Substitutions in a minibinder against a Bradyrhizobium DUF1330 domain-containing protein

Target sequence: MIIFPFGFYVLDGKTPVYVGNDLEAQNTVRAWMEANPDQIRLGFDEVGPMQVLTVFQGSDHGASRSRMDQAPLLFETTISGAPDDLEARRRYNDYDAALGGHAELVGLANSRLS

Starting minibinder, 75 residues: MKEFSKSLSPEGKEIFKNILEIIISILNVIWFFLMKLKRNTSSSKKSKKIEEALKEVKRMGKFAQDNKDEVIKIQ

Structure prediction before any mutation:
């Protein structure tokens, strides 16, 4: 039996739903993500040469032992195509917080165009 | 692989099943990694190569799963 030190999740609307931490859960979440690509992408914006992308991750693989008591970080916003001081990866435990973070990075990217 | 799995002792079948589970878990980890790379890649050339890798991972995963299902069926 294979057990992971992190968990696997799907989305029900905006709510992450824990599936488990074993191979069966891994298979379930992989299959769900393959079947629901439109639910994984929360937002995508192009700002000149930059892209801001926010996605749901099916696992909390970024968790460390020191964060085991904390809500899983399942949403990630990245900005790419920007100068090194702007390129960032931000993670959130909440769907709406991730959308807010997305909008914030789009605003920051727009300010860098000028 | 069917004939091989049928010739195994009960202990051998359990070991073979466990090996297949490890292979499937590794392939799933590779799948998650490749999907992350695909989402973060702006190059159409790299995206196409990642898609080809995803197809191969899926093919290997199906093969490993089919063998696992066969071992369970004959136990």
């Amino acid at each position: 039996m294979i057990i992971f030190p992190f968990g696997f999740y799907v989305l029900d609307g905006k709510t992450p739903v824990y599936v488990g931490n074993d191979l069966e859960a891994q298979n379930t979440v992989r299959a769900w993500m393959e079947a629901n690509p439109d639910q994984i992408r929360l937002g995508f914006d192009e700002v000149g040469p930059m892209q801001v992308l926010t996605v749901f991750q099916g696992s909390d693989h970024g968790a460390s032992r020191s964060r085991m008591d904390q809500a899983p970080l399942l949403f990630e916003t990245t900005i790419s195509g920007a100068p090194d001081d702007l390129e960032a990866r931000r993670r959130y435990n909440d769907y709406d917080a991730a959308l807010g973070g997305h909008a914030e990075l789009v605003g920051l990217a727009n300010s860098r165009l000028s | 692989m069917k004939e091989f799995s049928k010739s195994l002792s009960p202990e051998g079948k359990e070991i073979f099943k466990n090996i297949l589970e490890i292979i499937i878990s590794i392939l799933n980890v590779i799948w998650f990694f490749l999907m992350k790379l695909k989402r973060n890649t702006s190059s159409s050339k790299k995206s196409k190569k990642i898609e080809e890798a995803l197809k191969e991972v899926k093919r290997m995963g199906k093969f490993a799963q089919d063998n696992k299902d066969e071992v369970i069926k004959i136990q």

The site on the DUF1330 protein centred on a helix bearing Leu23, Gln26, Asn27, Arg30, Met33 and Glu34, flanked by a hydrophobic N-terminal segment and by strands. The binder met it mainly through its second helix. All structures and binding outcomes described here were computed, not measured. Each round modified the best design so far, called the incumbent.

Round 1 tested W31Y. Binder Trp31 had rested against target Arg30, Met33 and Glu34, hydrogen bonding to the last. Predicted binding was reduced. No reliable pose emerged, but the smaller ring may have covered this patch less well.

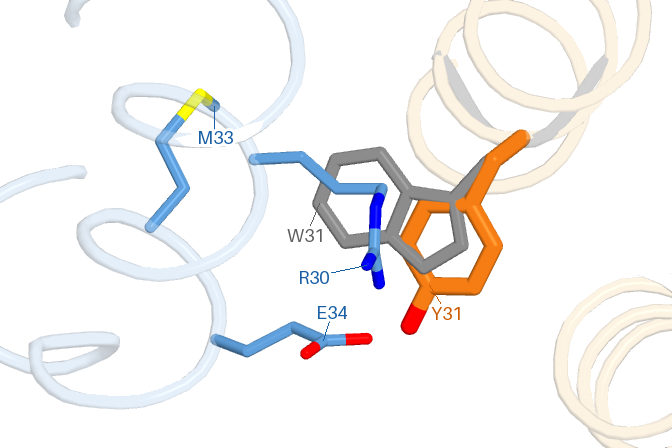
W31Y overlaid on the earlier pose near target Arg30, Met33 and Glu34, with the old side chain gray, the new one orange and target residues blue. These views use one predicted model apiece and draw its polar contacts as dashes; the text goes by what most predictions agree on, which may be fewer bonds.

Round 2 combined N28V+V29Y. Binder Asn28 had hydrogen bonded to target Gln26, Asn27 and Arg30, while binder Val29 grazed that glutamine. The pair scored below the incumbent and could not be placed with confidence. Valine cannot replace the amide's hydrogen bonds, a plausible cost, though the two effects were not separated.

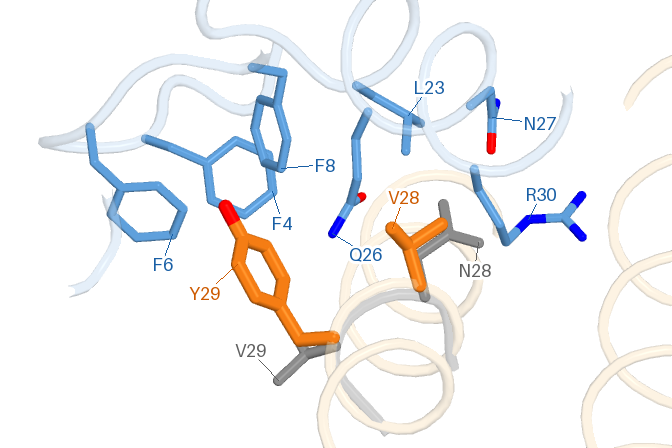
N28V+V29Y overlaid on the earlier pose, near target Phe4, Phe6, Phe8, Gln26, Asn27 and Arg30.

In round 3, W31A+F32M replaced two aromatic residues that both lay against target Arg30 and Met33. Predicted binding was weaker, and the pose was uncertain. Removing both rings probably sacrificed too much packing surface.

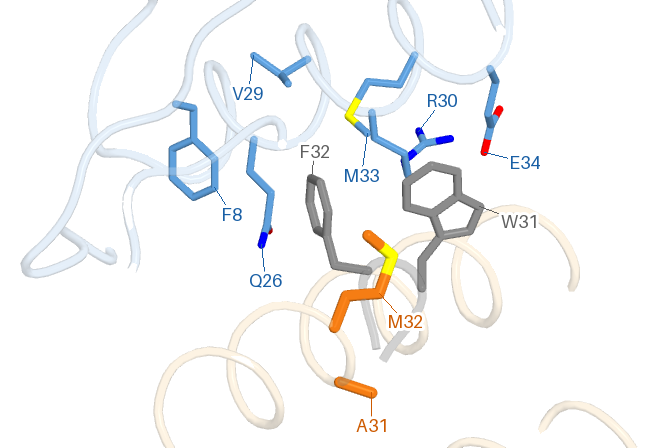
W31A+F32M with target Phe8, Arg30, Met33 and Glu34.

Round 4 introduced K36I+Q65S. Binder Lys36 had sat near the similarly charged target Arg89, and Gln65, in the binder's third helix, brushed target Asn27. The variant came out behind in the prediction. Without a dependable pose, the contacts offered no explanation.

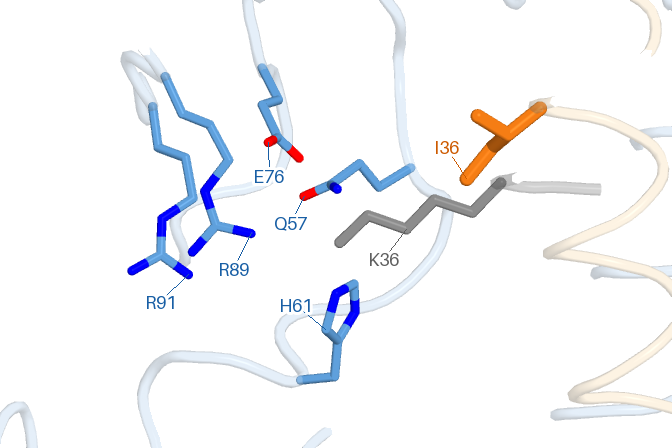
K36I with target Gln57, His61, Glu76, Arg89 and Arg91.

Round 5 tested V29W, where the binder's valine had only skimmed target Gln26. Predicted binding improved, and the variant became the incumbent. The tryptophan reached target Phe4, Phe6, Phe8 and His61, and binder Lys58 met target Glu34, which lost its hydrogen bond to binder Trp31. Contact between the broad indole and the aromatic cluster probably helped in this background.

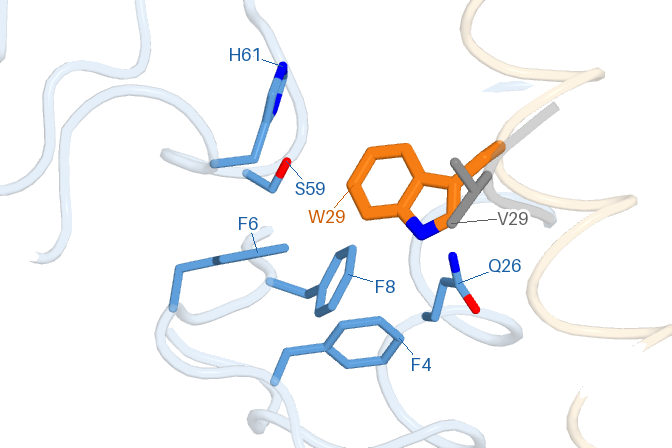
V29W with target Phe4, Phe6, Phe8, Gln26 and His61.

Round 6 made F32L at a ring then lying against target Gln26, Arg30 and Met33. Predicted binding was much weaker, with no trustworthy pose. Leucine is also hydrophobic, so its short, branched shape may have been the difficulty.

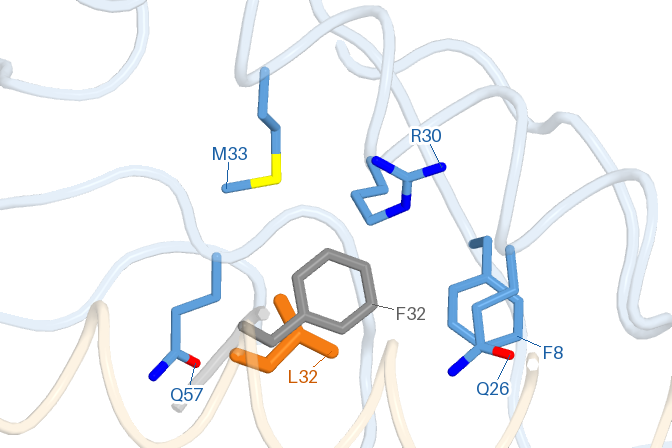
F32L with target Phe8, Gln26, Arg30 and Met33.

In round 7, N40G altered the end of the binder's second helix, where asparagine had marginal contact with target Gln51, Leu53 and Thr78. The variant scored far above the incumbent and replaced it. Glycine itself hardly met the target, but binder Phe32 gained contact with target Val29, binder Met35 reached target Ile40, and binder Arg39 formed a salt bridge with target Asp38. Binder Lys36 also no longer lay near target Arg89. Removing the side chain may have let the helix settle more favorably beside the target's strands.

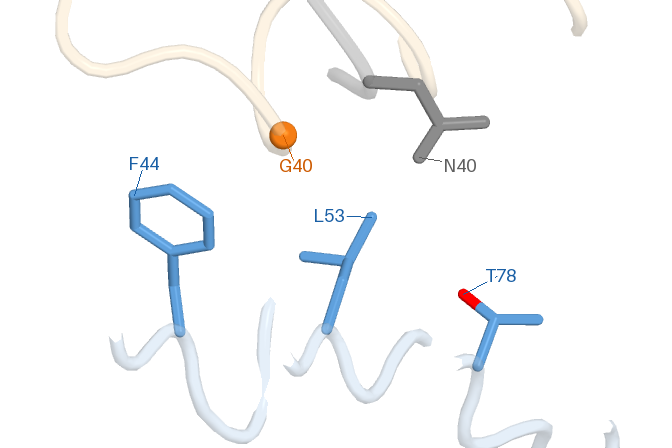
N40G with target Phe44, Leu53 and Thr78.

Round 8 applied N28Y to the amide that bonded with target Gln26, Asn27 and Arg30. Predicted binding was reduced. Tyrosine lay against target Phe8, Gln26 and Arg30 but made none of those bonds, and binder Ser25 lost its own to target Gln26. Added bulk apparently could not compensate for the polar network.

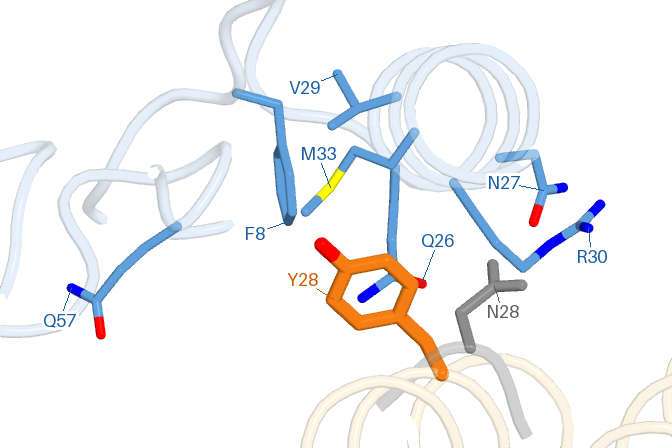
N28Y with target Phe8, Gln26, Asn27 and Arg30.

Round 9 tried W29F at the indole contacting target Phe4, Phe6, Phe8 and His61. It came out behind in the prediction. Phenylalanine kept only the first two partners, and the salt bridge from binder Arg39 to target Asp38 disappeared. The cost may have reflected a shift along the helix as well as lost local packing.

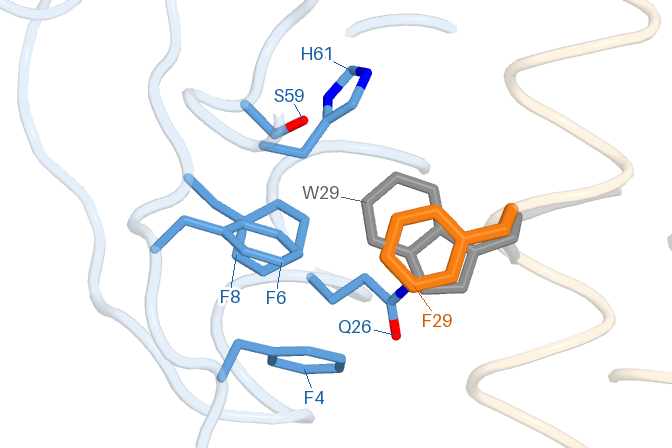
W29F with target Phe4, Phe6, Phe8 and His61.

In round 10, G40L placed a side chain where glycine had lightly touched target Phe44 and Leu53. The variant scored far below the incumbent. Leucine pressed against target Leu53, while the contacts gained in round 7 with target Val29, Asp38 and Ile40 vanished. This suggested that a side chain here propped the helix out of its better position.

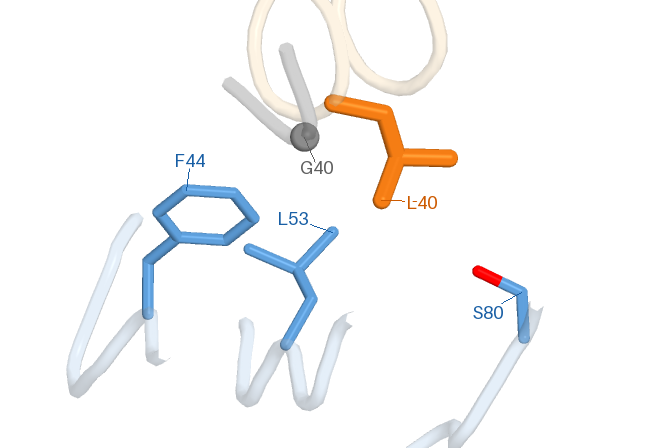
G40L with target Phe44, Leu53 and Ser80.

Round 11 combined R39L+I74L. Binder Arg39 had paired with target Asp38 but also lay against the positive target Arg41; binder Ile74 had no consistent target contact. Predicted binding was stronger, and both substitutions were carried forward. Binder Leu39 nestled against target Ile40 and Arg41, keeping a backbone hydrogen bond to the latter, while binder Glu21 and Trp31 gained hydrogen bonds to target Ile2 and Glu34, respectively. Trading charge repulsion for nonpolar packing may have outweighed the lost salt bridge, although neither substitution was tested alone.

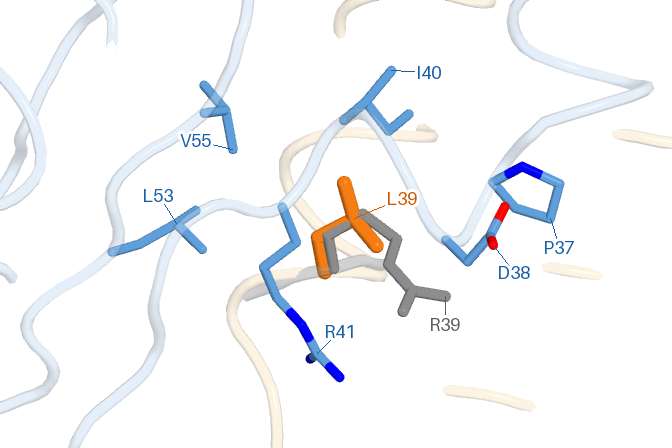
R39L with target Asp38, Ile40, Arg41, Leu53 and Val55.

Round 12 tested I24R, where isoleucine had leaned on target Leu23. Predicted binding was reduced. Arginine kept that contact and added a salt bridge to target Glu24, but binder Glu21 lost packing with target Met1 and its bond to target Ile2, and binder Ser25 lost its backbone bond to target Gln26. The new charge pair seemingly did not repay these disturbances.

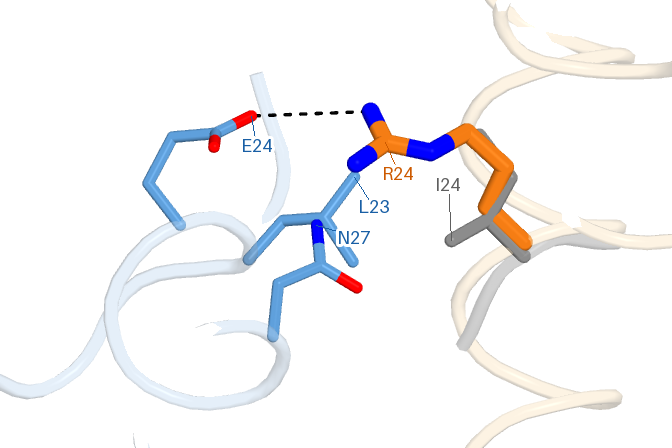
I24R with target Leu23, Glu24 and Asn27.

Round 13 introduced S25T+K36R. Binder Ser25 had hydrogen bonded to target Gln26, and binder Lys36 had formed a salt bridge with target Glu76. Predicted binding was essentially unchanged, so the incumbent stayed. Arginine preserved the bridge, while threonine exchanged the hydrogen bonds for contact with target Phe4. Gains and losses may have balanced.

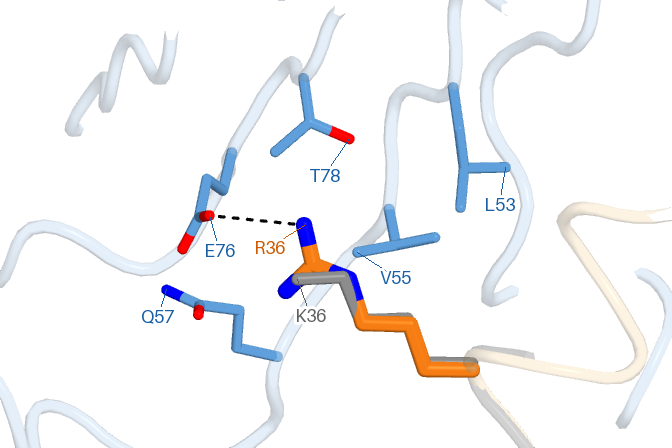
K36R with target Leu53, Val55, Gln57, Glu76 and Thr78.

In round 14, T41V changed a binder loop residue that grazed target Phe44. It scored about level with the incumbent and was not kept. Valine made the same glancing contact, consistent with a peripheral position.

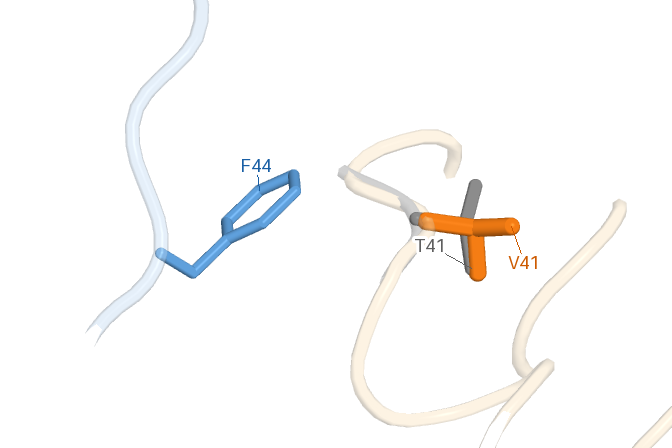
T41V with target Phe44.

Round 15 made F32M alone, at the ring contacting target Gln26, Val29, Arg30 and Met33. Predicted binding was about the same, and phenylalanine was retained. Methionine held all but the first of these partners. Its flexible, unbranched chain may have fitted where leucine had not, although the two were tested in different incumbents.

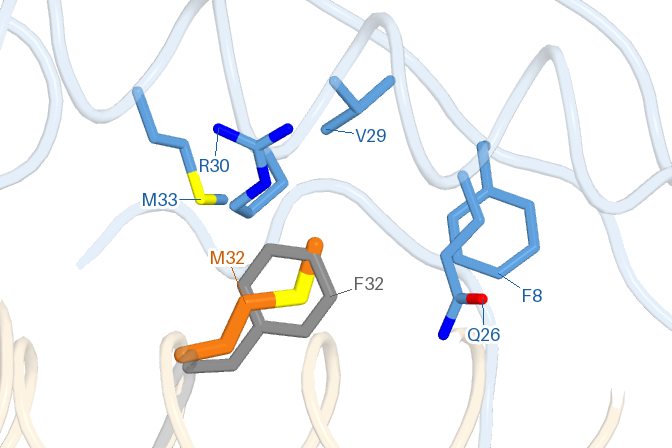
F32M with target Gln26, Val29, Arg30 and Met33.

Round 16 tested I22T, where isoleucine now only brushed target Ile2. The prediction showed no clear difference, and the incumbent remained. Threonine touched the same residue just as lightly, suggesting that little depended on this side chain, even though binder Glu21 lost some contact with the target's N terminus.

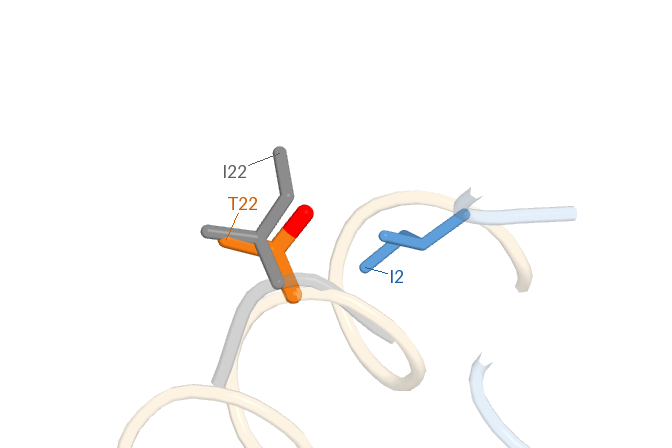
I22T with target Ile2.

In round 17, W29V put the starting residue in place of the indole lying against target Phe4, Phe6, Phe8 and His61. Predicted binding was roughly unchanged, and tryptophan stayed. Valine left the cluster and merely skimmed target Gln26, so the contacts did not explain the tie. The substitutions adopted since round 5 may have made the indole dispensable.

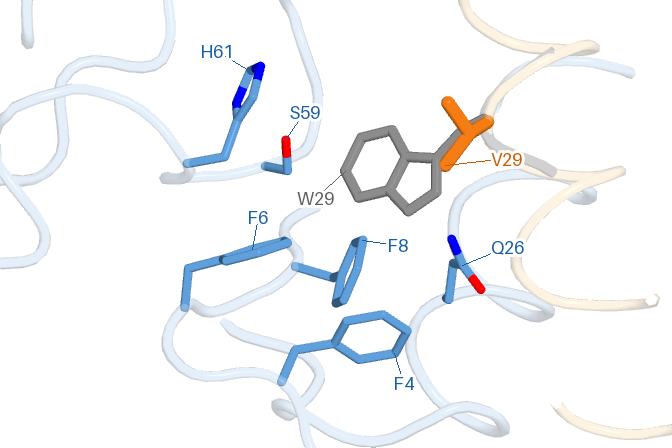
W29V with target Phe4, Phe6, Phe8, Gln26 and His61.

Round 18 combined E21F+W29Y. Binder Glu21 had hydrogen bonded to the backbone of target Met1 and Ile2, while binder Trp29 occupied the aromatic cluster. The pair came out behind in the prediction. Phenylalanine touched target Ile2 and Leu23 without those bonds, and tyrosine reached only target Phe6. Either change could have been responsible.

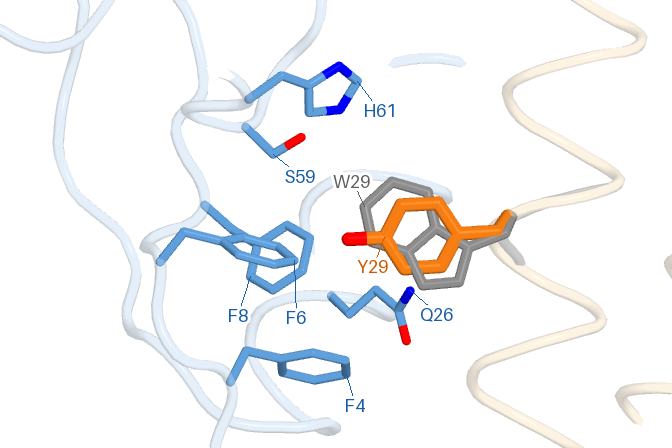
W29Y with target Phe4, Phe6, Phe8 and His61.

The best design overall was the round 11 variant, V29W+R39L+N40G+I74L, whose predicted binding was far stronger than that of the start and whose interface was modelled with confidence.

Final sequence: MKEFSKSLSPEGKEIFKNILEIIISILNWIWFFLMKLKLGTSSSKKSKKIEEALKEVKRMGKFAQDNKDEVIKLQ

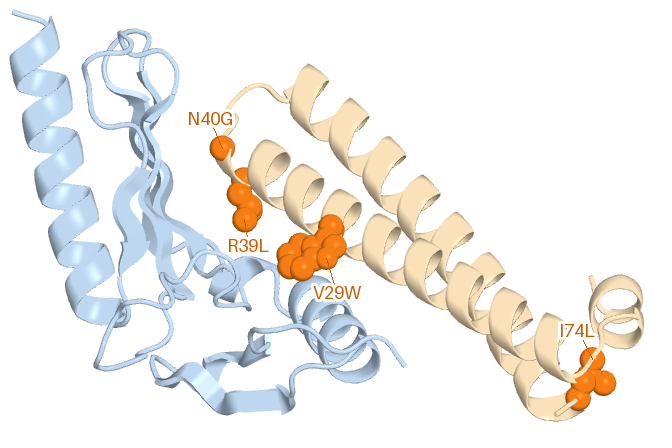
The final complex, with the target pale blue, the binder pale orange and side chains that differ from the start as orange spheres.

Against this target, the predictions favored one binder helix combining a polar anchor with hydrophobic packing. Binder Asn28 supplied a compact amide for target Gln26, Asn27 and Arg30. Beside it, the surface around target Arg30 and Met33 suited tryptophan at binder position 31 and phenylalanine or methionine at 32. Glycine at binder position 40 gave the largest gain, and leucine at 39, adopted together with I74L, fitted against target Ile40 and Arg41. Binder Trp29 engaged the target's aromatic cluster, though valine did about as well in the final background. At the edges, the best design kept binder Glu21 against the target's N-terminal backbone and a positive residue at 36 opposite target Glu76.

The predictions disfavored leucine at binder positions 32 and 40 most strongly, and also tyrosine at 28 or 31, phenylalanine at 29 and arginine at 24. An added local contact did not ensure stronger predicted binding when interactions elsewhere along the helix were lost.